The surface this nanobody covered was mostly helical, a hydrophobic patch and an adjoining loop bordered by glutamates and lysines. It belonged to a TetR family transcriptional regulator from the Terrabacteria group. All structures and changes in binding described here were predicted by computation, and none was measured.

Target sequence: MPRDKTESRERIVAAAKEEFLNCGFENASMRRIAAGAGMTVSGLYKHFPSKEDMFAHLVQPILDSFYELYRRKEQEEHDAIAEIGAAAAFLNEDAVFAMEFVYDHFDEFKLLVCCSKGTRYEDYAHKLTEMEEESSLKHIEALRMRGDCVPDFDRREFHLLVSSNVEAVLQPIRHDFDREAALHYAKTINTFFSKGWKWLCGME

Starting nanobody: QLQLVESGGGLVQAGGSMRLSCAASGSDRNDIDGWHRQAPGKQRELVAAIAGENTEYDDSVKGRFTISRDNTKNTVYLQMNSLKVEDTAVYYCARLRLFGGSKFYWGQGTQVTVSS

Predicted structure:
């Protein structure tokens, strides 16, 4: 019965999402998930080989979409540096754009940020930091290639500042901000860090 | 259907002032609006840019030029004070729409000529 199998999978996903949001990955109970989906634990495993695979099903597709959008926007900004220089690097509202996407998928990002301990997603903030750092270094290189005088900076300090920026963007999720408050905060941190980055890059 | 329409150019004496206007419909949070100029025999260069409440200026115009936006009129302005002969150029309104499939939208350009 094709509709029954599809309905069963949808019920599993809904029950798993609720369980993971309530008690996190490590404390989530396969028995409670199976009960919420109206099936046995054995039945649950026929759809999802492990608890981590179930968690990944909830977050990986949205994370993949986020990475694709981020990479495309980053590349457009990088290419624009040749045309408008520092303006491409410092006038964008990337934090606001990211926050809109996050709040369109709030539960999945709440799972990622607050409920992922014990999964391969536990280190996601570090991966975001590495991605943002690589992007920032490419933008700095492009500015130097234009002839802008970008001072040398301590790479360890730079890494820590990028890490701080990434963590600041994630705080509304940890504190359950509503969309309006989160977007207001995103504008605040975007402006705050943009001024700091301009200073670091010798552009006031 | 993004359209950029400049006005306000012309002839002005050195030391004078002029304001350029750009009708810029269809604002998006991912837009960087700006003014570029191209002097004879030179490459087009960014003069000033605005996104949200933040602005950037070329060093050669800092303190003399001011970019602003009136969202109720969908208009971007460039106020040019203390004009120099070196400011003579065709001035273009531009919008860079990050994350929309298009990189730049350009106006037709308006001539600004500063006489000594």
């Amino acid at each position: 019965m094709p509709r029954d199998k599809t309905e069963s999978r949808e019920r599993i996903v809904a029950a798993a999402k609720e369980e993971f949001l309530n008690c996190g990955f490590e404390n989530a109970s396969m028995r409670r998930i199976a009960a919420g989906a109206g099936m046995t634990v054995s039945g649950l495993y026929k759809h999802f080989p492990s608890k981590e695979d179930m968690f990944a099903h909830l977050v990986q597709p949205i994370l993949d979409s986020f990475y694709e959008l981020y990479r495309r926007k980053e590349q457009e900004e990088h290419d624009a540096i040749a045309e408008i220089g520092a303006a491409a690097a410092f006038l964008n509202e990337d934090a606001v754009f990211a926050m809109e996407f996050v709040y369109d998928h709030f539960d999945e990002f709440k799972l990622l940020v607050c409920c992922s301990k014990g999964t391969r997603y536990e280190d996601y903030a570090h991966k975001l930091t590495e991605m943002e750092e690589e992007s920032s270094l490419k933008h700095i290189e492009a500015l130097r290639m234009r002839g802008d005088c970008v001072p040398d900076f301590d790479r360890r300090e730079f890494h820590l500042l990028v890490s701080s920026n990434v963590e600041a963007v994630l705080q509304p999720i940890r504190h359950d901000f509503d969309r309006e408050a989160a977007l207001h905060y995103a504008k605040t941190i975007n402006t705050f860090f943009s001024k700091g980055w301009k200073w670091l890059c010798g552009m006031e | 259907q993004l359209q950029l329409v400049e006005s306000g150019g012309g002839l002005v004496q050195a030391g004078g002032s002029m304001r350029l206007s750009c009708a810029a419909s269809g604002s998006d949070r991912n837009d960087i609006d700006g003014w570029h100029r191209q002097a004879p025999g030179k490459q087009r260069e960014l003069v000033a840019a605005i996104a949200g409440e933040n602005t950037e200026y070329d060093d050669s115009v800092k303190g003399r030029f001011t970019i602003s936006r009136d969202n109720t009129k969908n208009t971007v302005y460039l106020q040019m004070n203390s004009l120099k002969v070196e400011d003579t150029a065709v001035y273009y309104c531009a919008r860079l729409r990050l994350f929309g499939g298009s990189k730049f939208y350009w106006g037709q350009g308006t001539q600004v000529t500063v006489s000594s």

Residues are numbered sequentially along each chain, not by an antibody scheme. Every swap was in the binder, and each candidate was built on and compared with the baseline, the best design up to that point.

The I32->V + F104->Y variant probably bound far less strongly than the starting design. I32 in CDR1 had rested against target I84 and L91, and F104 in CDR3 against target E83 and I84. Disturbing both sides of that contact may have been costly, but the candidate could not be placed reliably on the target.

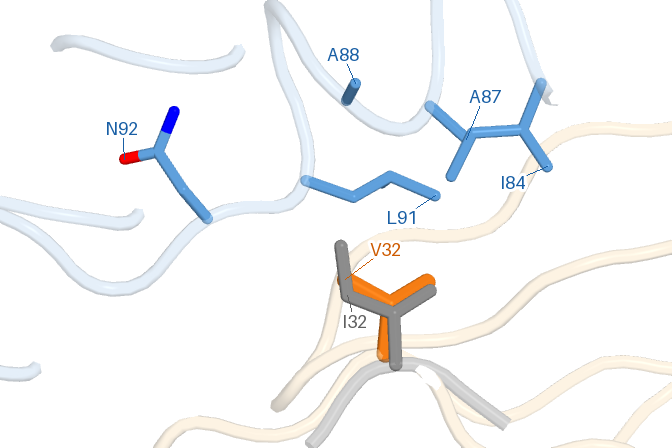
I32->V near target I84 and L91, with the old side chain gray, the new one orange and target residues blue. Here and below, any dashes link polar atoms that lie close in one sampled model; a bond that most other predictions lack is treated as absent in the text.

With L98->R + F99->Y, predicted target engagement was comparable, so the baseline stayed. Arginine traded leucine's packing against target E76 and E77 for a salt bridge to E77 and contact with N92. Tyrosine kept only target F97 from a set that had included L69, R72, K73 and E76. Gains and losses may have cancelled.

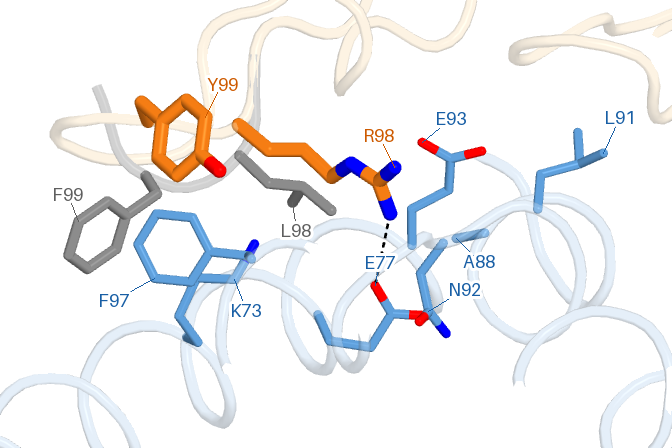
L98->R + F99->Y with target K73, E77, N92 and F97.

The R29->N + I50->D + R97->N change sharply decreased predicted affinity and left no dependable model of the complex. R29 had formed a salt bridge with target E100, while I50 and R97 only grazed the target. Removing two positive charges and adding a negative one plausibly suited this acidic surface poorly.

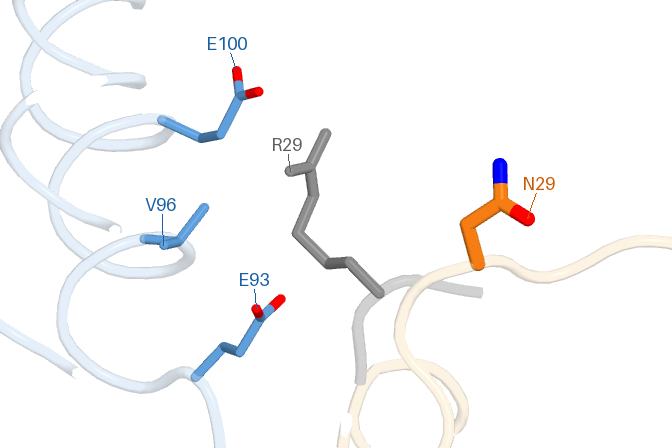
R29->N laid onto the earlier design's pose, beside target E93, V96 and E100.

Next came A51->V + L98->V + F99->G, a large computed regression with no convincing placement. Glycine removed the ring that had lain against target L69, R72, K73 and F97. That was a likely cost, though the other swaps also altered side chains touching target L91, E76 and E77.

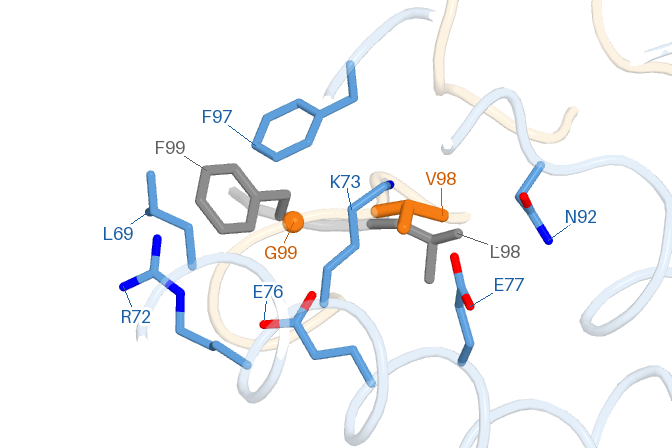
F99->G + L98->V laid onto the earlier design's pose, near target K73, E76, E77 and F97.

The A49->M + L98->R + K103->E candidate was predicted to bind far less strongly, and its position was uncertain. Arginine 98 had been tolerated earlier, so suspicion fell on the bulkier methionine near target A87 and L91, or on reversing the charge of K103, although that lysine had no stable contact.

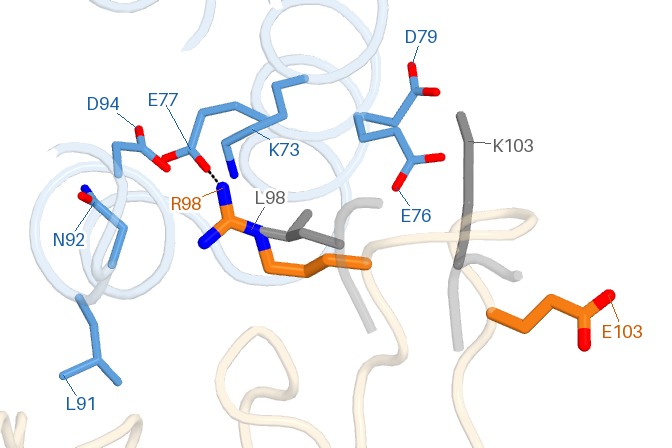
L98->R + K103->E with target E76, E77, D79 and N92.

Swapping F99->Y + G100->S improved modelled engagement and set a new baseline. Y99 still lay against target K73 and F97 and kept its backbone hydrogen bond to E76, while adding hydrogen bonds to target E77 and D94. The S100 backbone also bonded to target E76. These additions apparently outweighed a lost bond from binder N30 to target K73.

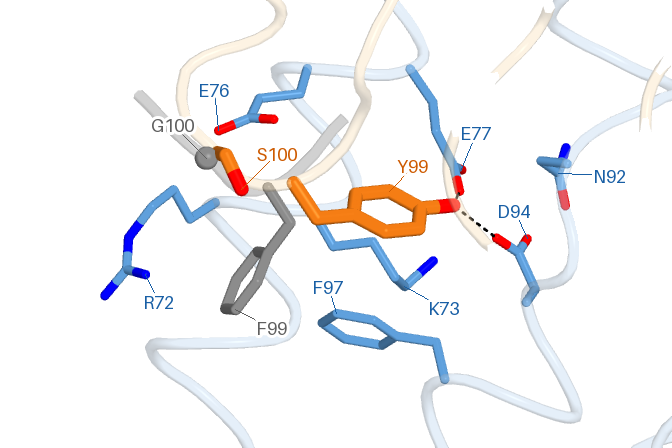
F99->Y + G100->S with target K73, E76, E77, D94 and F97.

The A51->L + G101->Y change decreased expected affinity and was dropped. Leucine kept alanine's contact with target L91 and also reached E93, while position 101 retained its backbone bond to target E76. The contacts did not explain the decline.

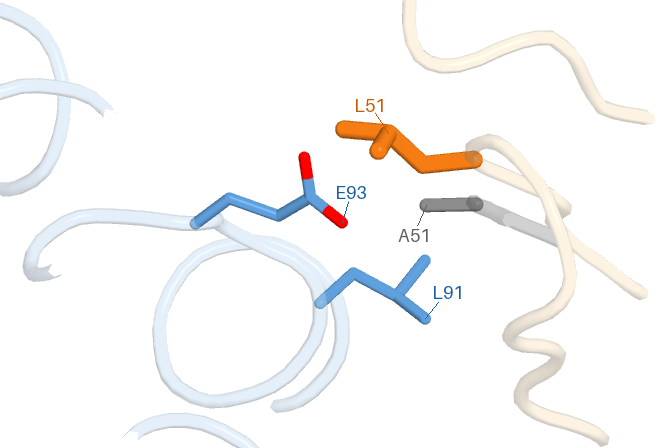
A51->L beside target L91 and E93.

For R29->T + A51->G, the prediction was essentially no change, and the baseline stood. Threonine gave up the salt bridge to target E100 and packing against V96, and glycine only brushed target L91. Neither original side chain seemed indispensable here.

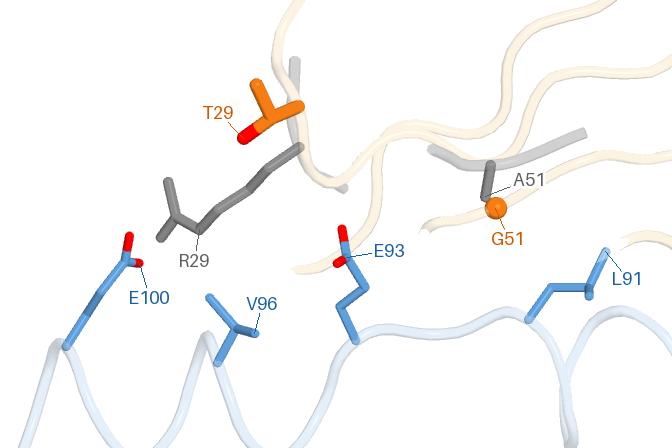
R29->T + A51->G with target L91, E93, V96 and E100.

The R29->Q + I50->P + Y99->R variant was expected to bind far less strongly, with no trustworthy bound arrangement. It lost the tyrosine that had fitted against target K73, E77 and F97, and proline may have distorted the strand leading into CDR2. Either could have been responsible.

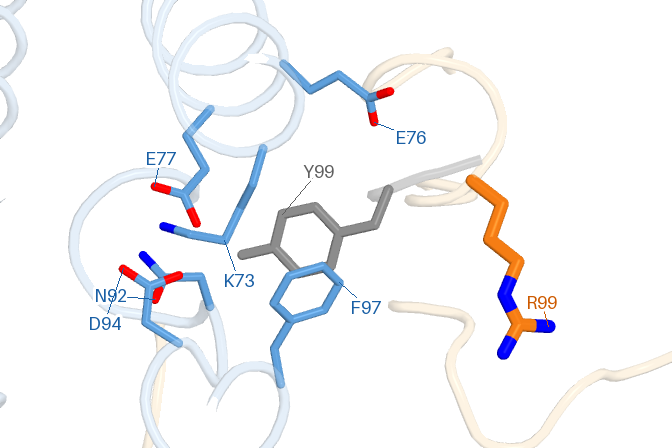
Y99->R laid onto the earlier design's pose, among target K73, E77, D94 and F97.

With N30->Y + E56->F + S102->V, predicted engagement improved, and all three were carried forward. Y30 met target E93 and F97, where asparagine had lacked a steady partner. F56 surrendered a salt bridge to target K198 but added A86 and M203 to its contacts with A87 and L91. V102 stayed against target E76 without serine's hydrogen bonds. Broader nonpolar burial seemed to repay the lost polar contacts.

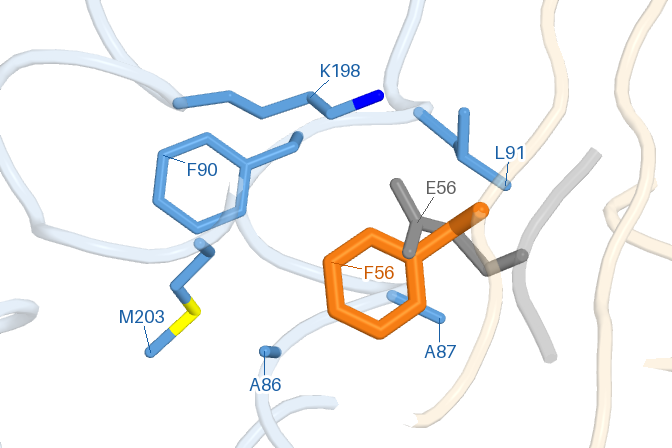
E56->F with target A86, A87, L91, K198 and M203.

The I32->Y + G101->Y change greatly decreased computed affinity, leaving no reliable complex to inspect. Tyrosine may have been too large for isoleucine's place against target L91, or a poor substitute for the flexible glycine whose backbone bonded to target E76.

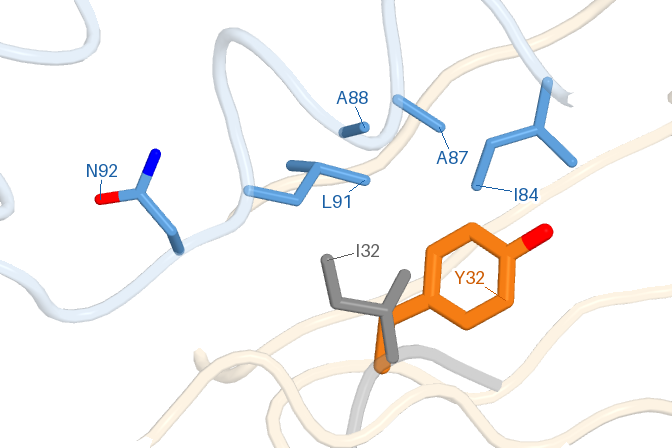
I32->Y with target I84, A87, A88 and L91.

Candidate Y30->P + I50->T + N54->Q was a large predicted step back. Proline lost the ring's contacts with target E93 and F97, and neighbouring binder R29 lost its salt bridge. Position 54 moved its hydrogen bond from target T191 to S194, while position 50 remained peripheral. Disruption of CDR1 was a plausible cause.

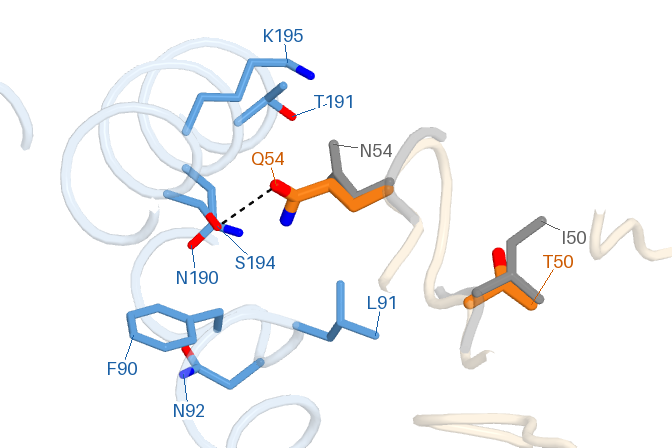
N54->Q + I50->T with target L91, T191 and S194.

The I32->V + L96->T variant was modelled as binding far less strongly and found no well-defined position. I32 had touched target L91, and L96 had covered target A80 and I84. Shortening both, and making one polar, presumably weakened their cover of the hydrophobic patch.

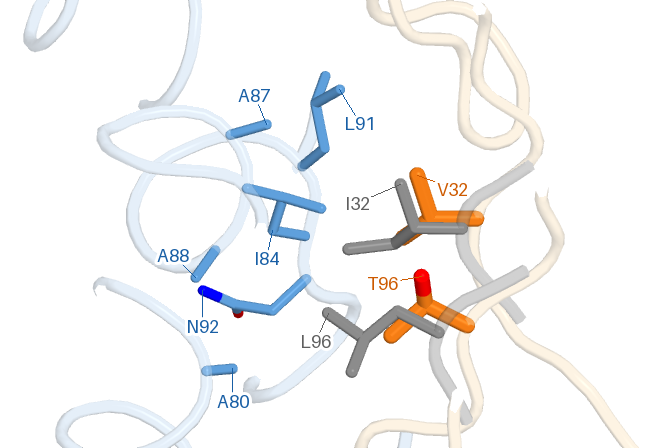
I32->V + L96->T with target A80, I84 and L91.

After Y30->R + F56->M + L96->D, predicted engagement was much reduced. R30 formed a salt bridge to target E100 as binder R29 lost its own, and tyrosine's packing disappeared. Methionine still made broad contact around target L91 and M203. Aspartate put a charge against target I84, a likely penalty, and binder R29 now lay near the like-charged target K187.

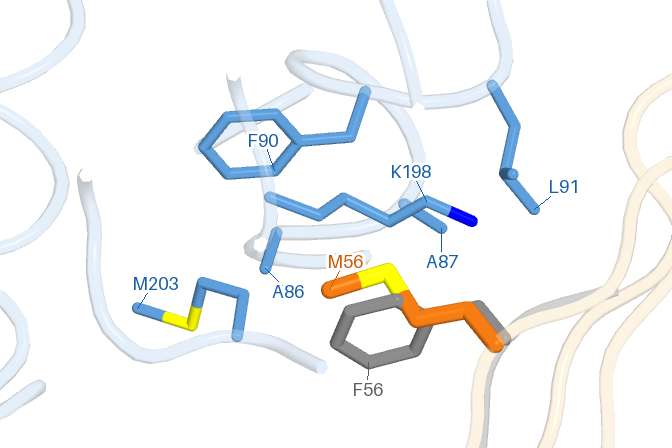
F56->M with target A86, F90, L91, K198 and M203.

The A51->G + E53->G + F104->L change increased predicted affinity and became the baseline. The new glycines scarcely touched the target, but between them binder G52 gained a backbone-to-backbone hydrogen bond with target L91, which binder N54 now also contacted. Leucine kept target E83 but lost I84 in this model. A more flexible CDR2 may have settled closer.

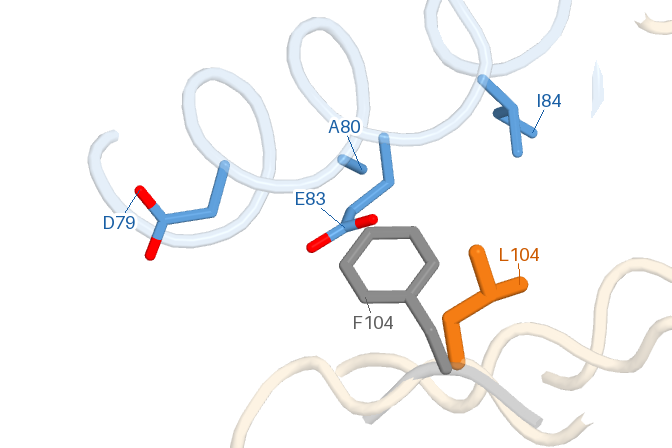
F104->L with target D79, A80, E83 and I84.

The pair G52->A + G101->Y gave a computed regression. Alanine touched target L91, N92 and E93, but exchanged the backbone bond with L91 for one to T191. Binder Y101 and Y99 both lost their backbone bonds to target E76. Added side chains seemed to cost these loops their close fit.

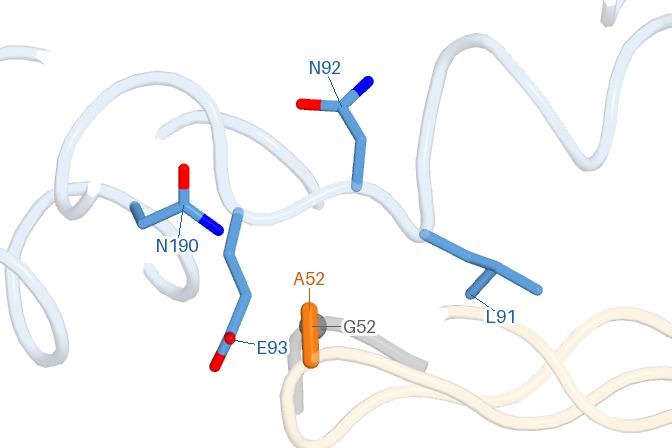
G52->A with target L91, N92, E93 and N190.

The D28->F + D31->Y variant was predicted to bind more strongly and was kept. Neither aspartate had held a steady contact, nor did F28, and Y31 only skimmed target E93. Direct contacts explained little, though removing two negative charges near an acidic surface may have helped.

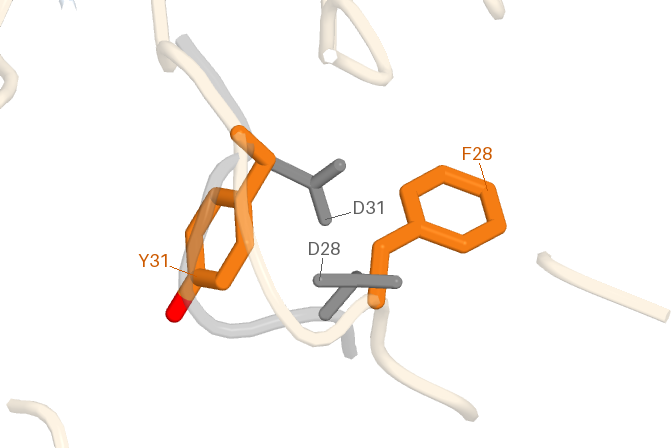
D28->F + D31->Y, with no target residue close enough to be drawn.

That candidate was the best overall, with a confidently modelled interface and far better predicted binding than the start. It carried D28->F + N30->Y + D31->Y + A51->G + E53->G + E56->F + F99->Y + G100->S + S102->V + F104->L.

Final nanobody: QLQLVESGGGLVQAGGSMRLSCAASGSFRYYIDGWHRQAPGKQRELVAAIGGGNTFYDDSVKGRFTISRDNTKNTVYLQMNSLKVEDTAVYYCARLRLYSGVKLYWGQGTQVTVSS

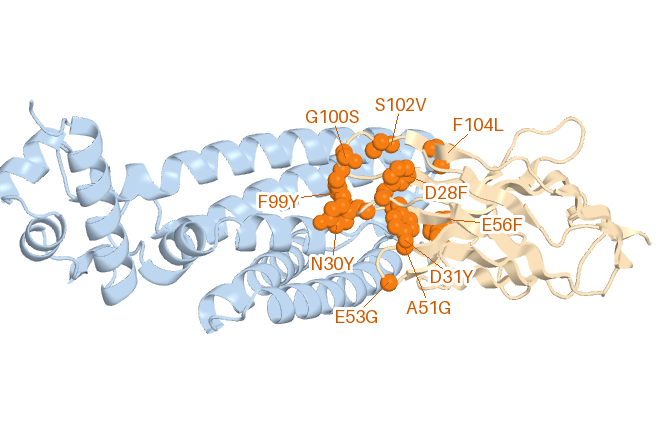
The final complex, with the target pale blue, the binder pale orange and side chains that differ from the start as orange spheres.

Because the swaps came in groups, preferences at single positions remained inferences. The predictions favored hydrophobic cover over target A80, I84, A87, L91 and M203, supplied by binder I32, F56, L96 and L104. They also favored tyrosines at binder positions 30 and 99, whose rings met target F97 while their hydroxyls could bond to nearby acidic residues. Glycines at binder 51 to 53 and 101 suited a close approach, with the backbones of G52 and G101 bonding to target L91 and E76.

Individual salt bridges appeared more expendable than this packing. The changes to avoid, as the predictions had it, were resizing binder I32, making L96 polar, replacing I50 with a polar residue or proline, removing the rings at 30 or 99, adding bulk at 51, 52 or 101, and bringing more negative charge toward this acidic surface.